# Mutating a minibinder against a phage gp6-like head-tail connector protein

Our target was a phage gp6-like head-tail connector protein from bacteria.

Target sequence: MDRRRCGGVPVSYVELPIVRAWLRVIGTADDVLIQRLIDQAEDEAMRFLNRTMPPTLPLEYPSECQSSEEIPSSDDPVAPSFEKAVCILVQAAYEQPDPDKAAKMRDNAFAVLWPYRAQIGV

Starting binder: SLRRLERRLERIARRIERRFGSDVADLVRAAFRSQRGHARRMVEFAEAVANDDERRARRLIRRAERAGLSYLARYMNLILDTMLRAKAMRQ

Structure prediction before any mutation:
């Protein structure tokens, strides 16, 4: 189980203000709900990635990923693609679009995650 | 050093909070934590936001894009969009 919720640190890898801005929500009235949806989305994303090690970041994976898209210093704790996928999953749950649209949004989130699946040992 | 940049960012964020509200300020704080590798660029951008200097903010976004820092530029765009929405609601 991830220990992200200890102390005064953020309770999730994807921070609530970032997700709130993605959702275009103003104010803090829904923060408890949104944080719960973030936690659920991160859990679902991690299961899709088929990873057993919480907070392992794909930034230190192939060197070409670091040179092509990432910040040169490579000390970003969360892969931006993971953040994007989490935001999409939260949006699908929070906005509650019709089931077909929600499913397509979920598929898009997993498509974003697909390159980072643990496929070592093929 | 990063500690000095963190203190400066927090002072700027308090100014942003006073001018545009806590939603924008909290977003700036979260983006800075996510982009610690580019702390100086984030501080410059946050200063432009605090000054309501949209022209400079957009210039700094283009500079980040030209430097290949696409994720940094994405955070900057998110902050600018949120600031502009906050401005529209206060009119």
């Amino acid at each position: 189980m991830d220990r992200r919720r200890c102390g005064g640190v953020p309770v999730s890898y994807v921070e609530l203000p970032i997700v709130r801005a993605w959702l275009r929500v103003i104010g803090t009235a829904d923060d408890v709900l949104i944080q719960r949806l973030i936690d659920q989305a991160e859990d679902e994303a991690m299961r899709f990635l088929n990873r057993t090690m919480p907070p392992t970041l794909p930034l230190e994976y192939p060197s070409e990923c670091q040179s092509s898209e990432e910040i040169p210093s490579s000390d970003d704790p969360v892969a931006p693609s993971f953040e994007k996928a989490v935001c999409i999953l939260v949006q699908a749950a929070y906005e509650q679009p019709d089931p077909d649209k929600a499913a397509k949004m979920r598929d898009n989130a997993f498509a974003v995650l697909w390159p980072y699946r643990a496929q070592i040992g093929v | 050093s990063l500690r000095r940049l963190e203190r400066r960012l927090e002072r700027i964020a308090r100014r942003i909070e006073r001018r545009f509200g806590s939603d924008v300020a909290d977003l700036v704080r979260a983006a800075f934590r996510s982009q610690r590798g580019h702390a100086r660029r984030m501080v410059e951008f946050a200063e432009a936001v605090a000054n309501d200097d949209e022209r400079r903010a957009r210039r700094l976004i283009r500079r980040a894009e030209r430097a290949g820092l696409s994720y940094l530029a994405r955070y900057m765009n998110l902050i600018l969009d949120t600031m502009l929405r906050a401005k529209a609601m206060r009119q």

The structures and changes in binding you will meet here were all predicted, and none was measured.

## Leu27 to Val

The starting binder was our first template, the design to beat. Its Leu27, on helix 2, rested against the target's Ile18 and Ala21. With Val there, the predicted interaction was essentially unaffected. Val27 touched target Pro17 instead, while binder Leu78 picked up Ile18, perhaps compensating. The template kept Leu.

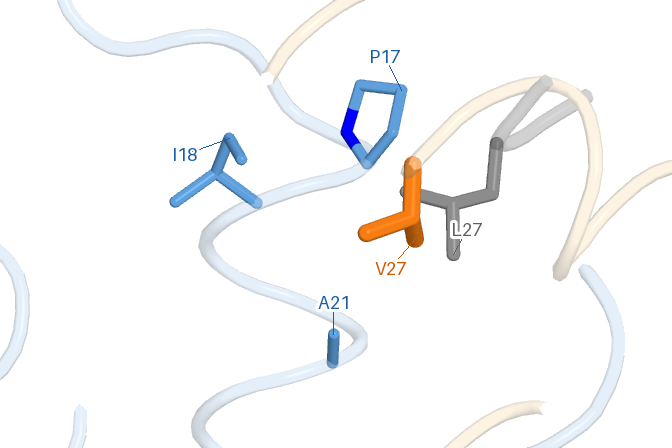
Leu27 to Val near Pro17, Ile18 and Ala21, with the old side chain gray, the new one orange and target residues blue. Only one of the repeated predictions is pictured each time, with dashes for its possible hydrogen bonds; the text counts only contacts that most of the models share.

## Ser70 to Tyr

Ser70, on helix 5, had no lasting contact with the target. The thing to know about Tyr here is that it left predicted binding about the same. The larger ring found no steady partner either, and was not kept.

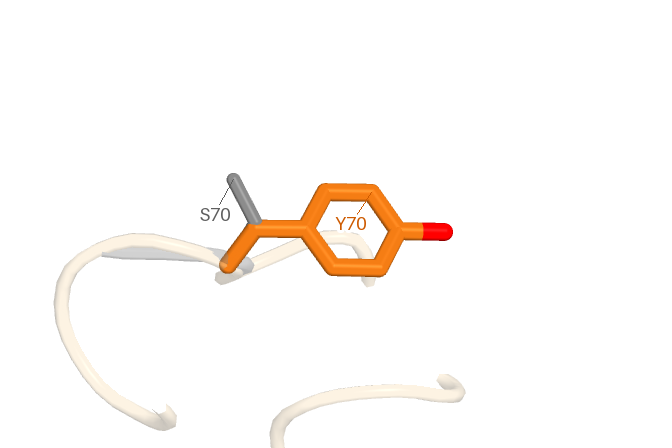
Ser70 to Tyr, with the old binder overlaid on the new pose and no target residue near enough to draw.

## Tyr75 to Gly and Leu78 to Lys

Further along helix 5, Tyr75 lay against target Ile18 and hydrogen-bonded to Glu83, while Leu78 touched Ala21. Scoring the Gly and Lys pair suggested far poorer binding. No reliable pose emerged, and the template stood. Removing a ring or putting charge on a nonpolar patch could each have been responsible.

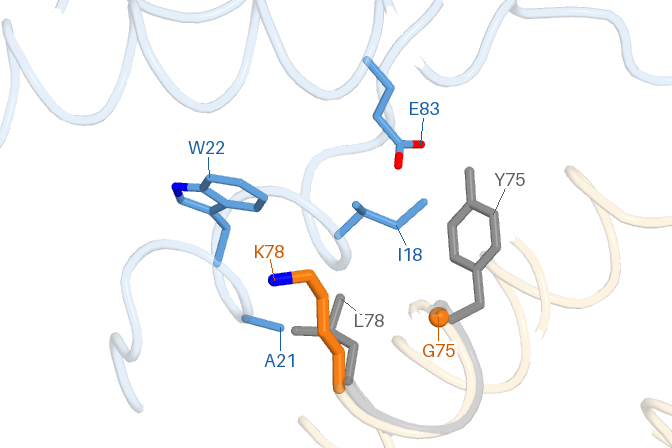
Tyr75 to Gly and Leu78 to Lys, overlaid on the earlier pose, with target Ile18, Ala21, Trp22 and Glu83.

## Ala30 to Leu and Arg85 to Asn

Ala30, on helix 2, sat against target Glu15, Pro17 and Ile18. Arg85, on helix 5, touched the target's like-charged Arg24. The model said these mutations greatly weakened the interface, and both were dropped. The binder could not be placed confidently. Leu may have crowded the target, but we cannot separate the two effects.

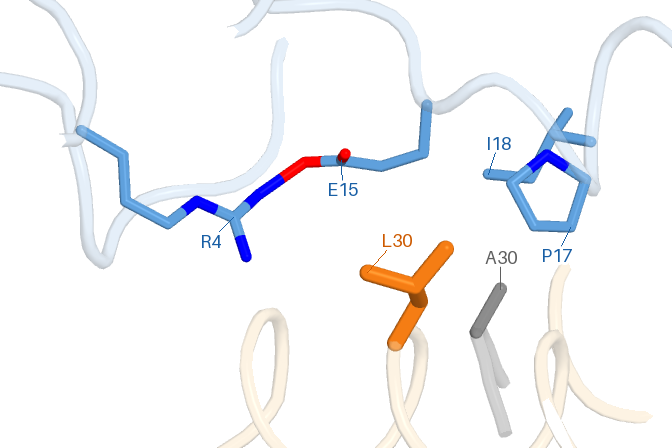
Ala30 to Leu, with target Arg4, Glu15, Pro17 and Ile18.

## Ala86 to Val

Ala86, late in helix 5, had no steady partner on the target. With Val there, the predicted interaction benefited greatly. Val86 met target Ile26, and the pose shifted, bringing binder Arg74 near target Lys84. The branched side chain probably reached a hydrophobic loop residue that Ala was too short to cover. This variant became the template.

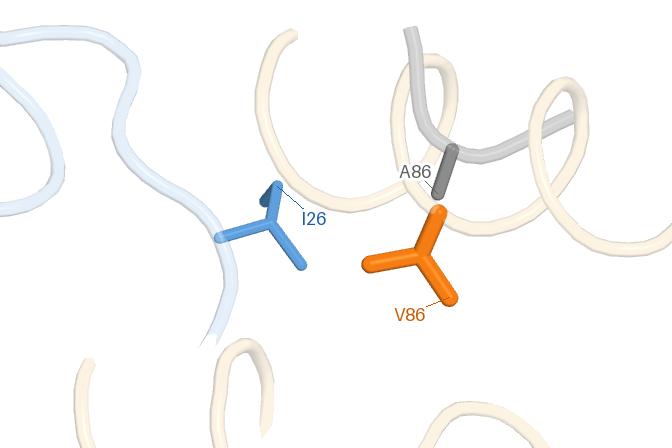
Ala86 to Val, beside target Ile26.

## Leu27 to Val and Ser34 to Arg

This round paired Val27 with a mutation at Ser34, also on helix 2, which only grazed target Ile18, Pro77 and Glu83. The thing to know is that the pair strengthened the predicted interaction, and both entered the template.

Arg34 formed a salt bridge with Glu83 and lay against target Val78, hydrogen-bonding to its backbone. Val27 touched Pro17 and Ala21, the pose shifted, and binder Leu2 met target Ile71. Arginine's reach and charge offer a plausible explanation, since Val27 had been neutral earlier, but Arg34 was never tried alone.

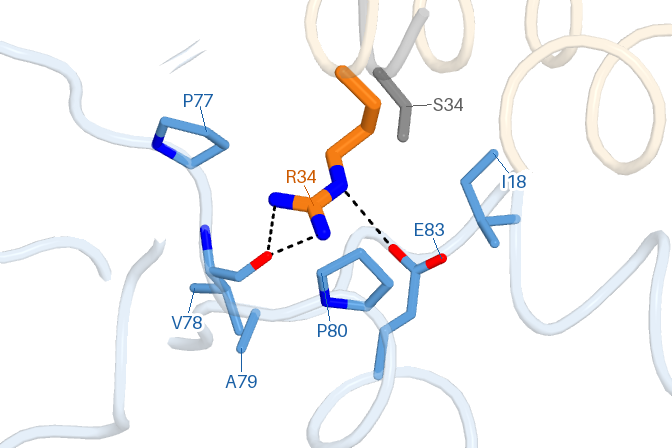
Ser34 to Arg, with target Ile18, Pro77, Val78 and Glu83.

## Ala30 to Arg

Back to Ala30, which now touched target Glu15 and Ile18. Scoring Arg there suggested much poorer binding, so Ala stayed. There was no trustworthy pose to inspect. Both variants with a large residue here had fared badly, which pointed to a shortage of room.

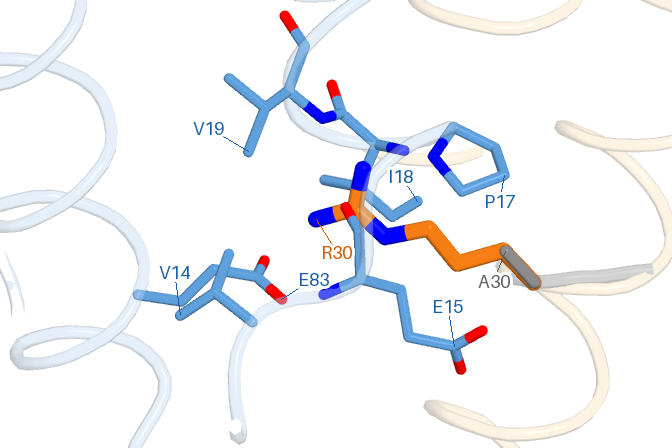
Ala30 to Arg, overlaid on the earlier pose, with target Glu15, Pro17, Ile18 and Glu83.

## Arg74 to Met

Arg74, on helix 5, leaned on target Trp22, with its positive charge close to Lys84. The model said Met strengthened the interface. Met74 nestled against both residues, presumably keeping the nonpolar contact while relieving repulsion. Binder Tyr71 also gained Ser81 and Lys84, and Arg36 gained Tyr61, although salt bridges to target Arg20 and Asp75 disappeared. Met74 joined the template.

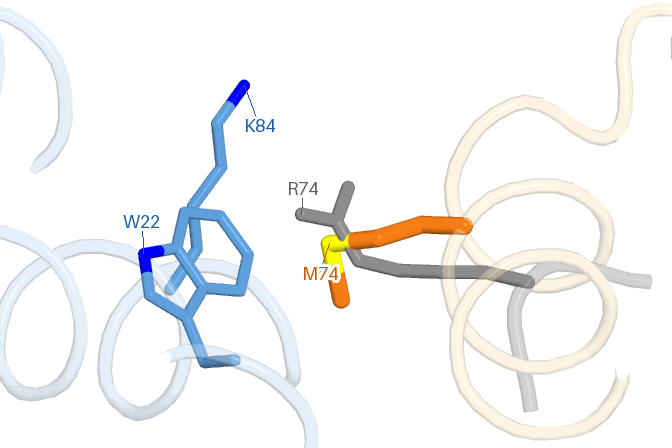
Arg74 to Met, with target Trp22 and Lys84.

## Tyr71 to Ile

One turn away, Tyr71 spanned target Pro80, Ser81 and Lys84. With Ile in its place, the computed interaction suffered. Only the Pro80 contact survived there, and binder Met74 lost Trp22. The broad ring apparently covered this helical surface better, and it stayed.

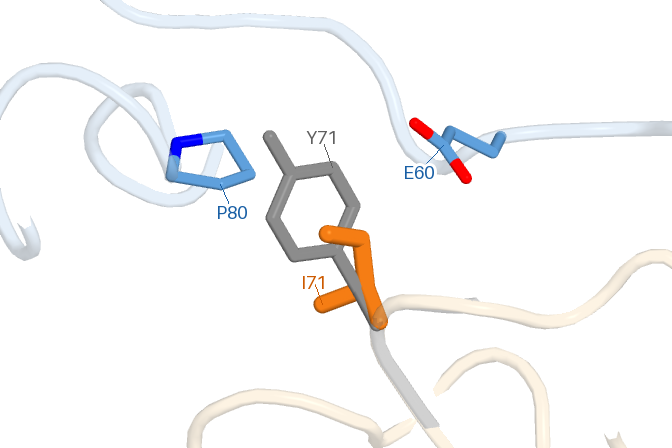
Tyr71 to Ile, with the old binder overlaid on the new pose, near target Glu60 and Pro80.

## Ser1 to Thr

At the binder's tip, Ser1 merely brushed target Ser67. The thing to know about Thr is that it left predicted binding much as it was. It made no persistent contact, as you might expect at a peripheral position, and was not carried forward.

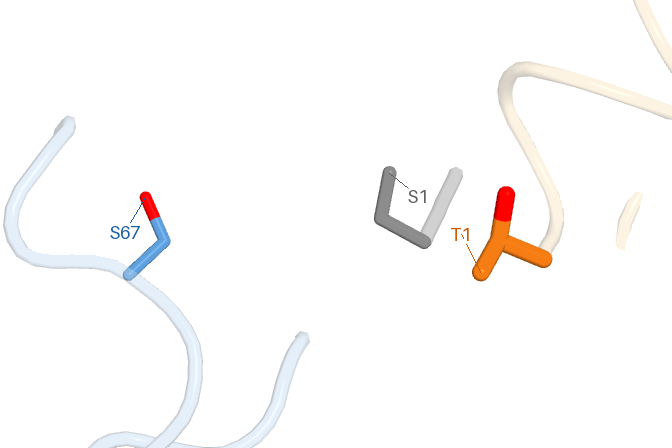
Ser1 to Thr, with target Ser67.

## Asp26 to Tyr

Asp26, on helix 2, rested on target Pro17. Scoring Tyr suggested poorer binding. The ring kept Pro17 and even hydrogen-bonded to Glu15, but binder Asp23 lost its hold on target Ile26 and Gly27, and Val27 lost Pro17. Accommodating the bulk may have cost more than the new bond returned. Asp remained.

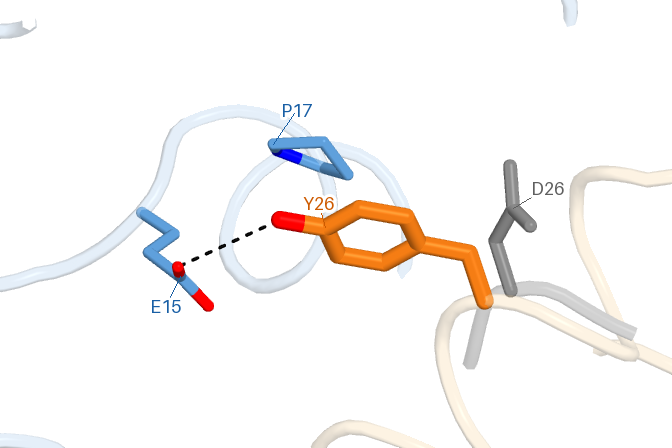
Asp26 to Tyr, with target Glu15 and Pro17.

## Asp81 to Ile

Asp81, on helix 5, formed a salt bridge with target Arg24. The model said Ile left the interface about as strong. Ile81 lay against Arg24, and the charge of binder Arg85 no longer sat close to it, which together may have offset the lost bridge. The template did not change.

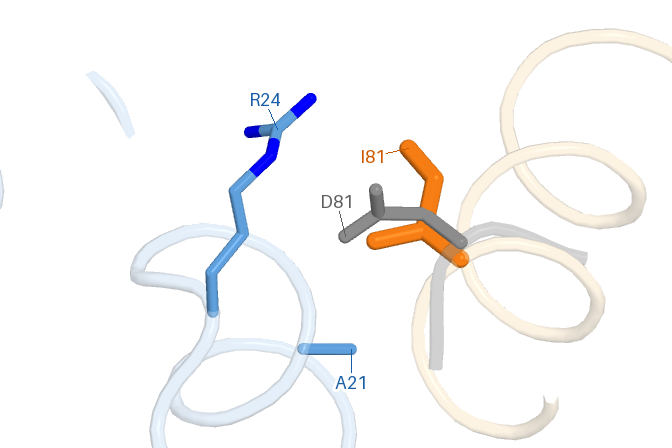
Asp81 to Ile, with target Ala21 and Arg24.

## Arg33 to Ser and Met74 to Val

Arg33, on helix 2, paired with the charge of target Glu15, while Met74 touched Trp22 and Lys84. With both shortened, the predicted interaction suffered badly, and the pair was discarded. The pose was too uncertain to read, so the cause could have been a lost salt bridge, lost packing or both.

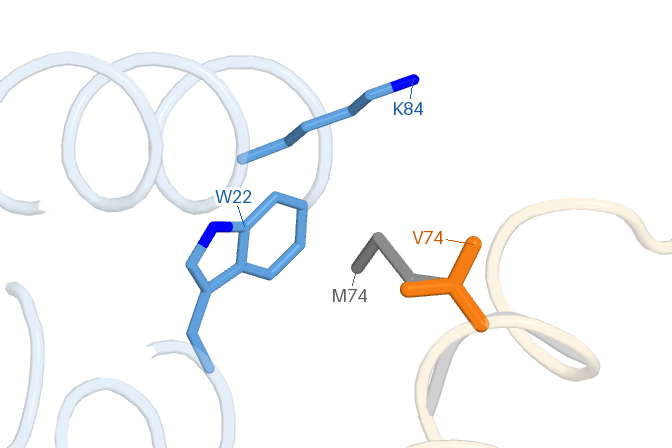
Met74 to Val, overlaid on the earlier pose, with target Trp22 and Lys84.

## Arg40 to Glu and Tyr75 to Leu

Arg40, on helix 3, made a salt bridge with target Glu64. Tyr75 covered Ile18 and Pro80 and hydrogen-bonded to Glu83. The thing to know here is that the mutations weakened the modelled interaction. In a shifted pose, Glu40 had no steady partner and Leu75 only skimmed Ile18 and Glu83. Either the charge reversal or the missing ring could have mattered, and neither mutation was kept.

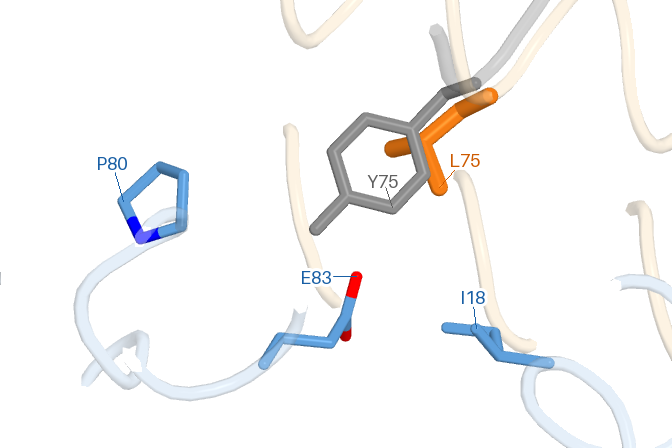
Tyr75 to Leu, with target Ile18, Pro80 and Glu83.

## Leu78 to Ser

Leu78 now sat against Ala21 and Trp22 on a target helix. Scoring Ser suggested far poorer binding, so Leu stayed. Ser78 hardly reached Ala21, and binder Met74 lost Trp22 too. This patch seemed to need hydrophobic bulk, a reading that also fitted the earlier round with Lys.

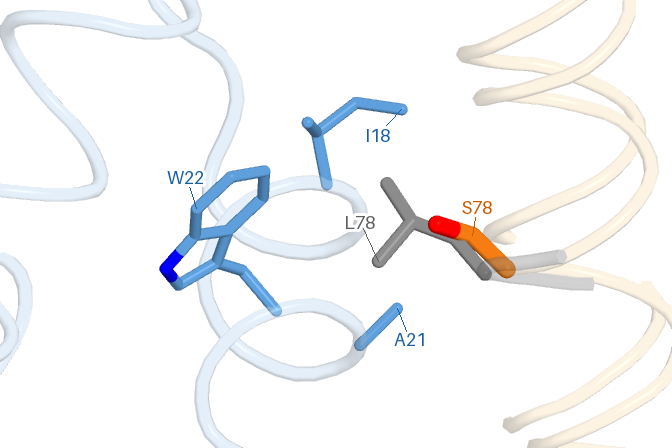
Leu78 to Ser, with target Ile18, Ala21 and Trp22.

## Tyr75 to Phe and Met89 to Val

Tyr75 offered its hydroxyl to target Glu83, and Met89, at the end of helix 5, touched Ile26. The model said this pair weakened the interface, and the template held. Phe75 still met Ile18 and Glu83 but lost the hydrogen bond and Pro80, while Val89 had no stable contact. Either change might have explained the result.

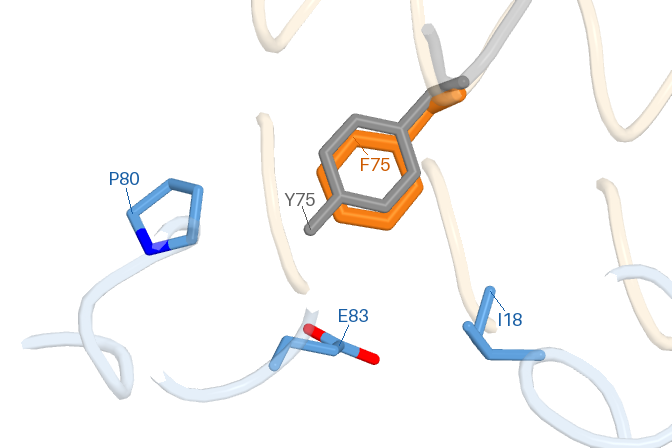
Tyr75 to Phe, with target Ile18, Pro80 and Glu83.

## What this target wants from a binder

The best design carried Leu27 to Val, Ser34 to Arg, Arg74 to Met and Ala86 to Val. It was predicted to bind far better than the start, through a confidently modelled interface.

Its sequence: SLRRLERRLERIARRIERRFGSDVADVVRAAFRRQRGHARRMVEFAEAVANDDERRARRLIRRAERAGLSYLAMYMNLILDTMLRVKAMRQ

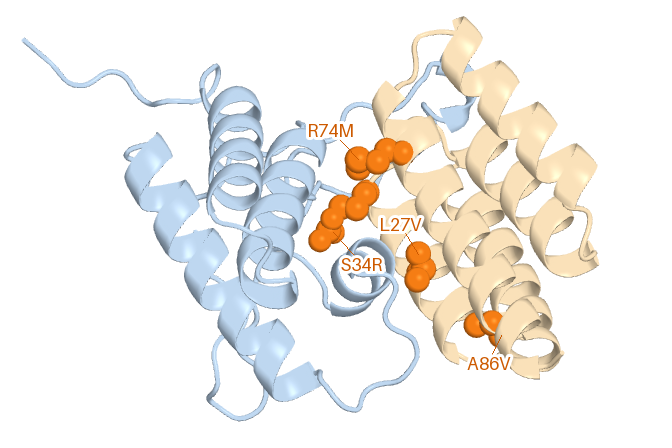
The whole final complex, with the target pale blue, the binder pale orange and side chains that differ from the start as orange spheres.

So what should you take away? On binder helix 5, the predictions favored hydrophobic side chains with enough reach: Met74 and Leu78 around target Trp22, and Val86 on Ile26. They favored a broad ring at 71 and, on evidence from paired mutations only, Tyr75 and Met89.

Elsewhere, the preferred design set binder Arg33, Arg34 and Arg40 against target Glu15, Glu83 and Glu64, though none of these arginines was tested alone. Positions 1, 27, 70 and 81 tolerated the substitutions tried.

The predictions argued against bulk at binder position 30, a large ring at 26, a small polar residue at 78, and positive charge at 74 beside the target's Lys84.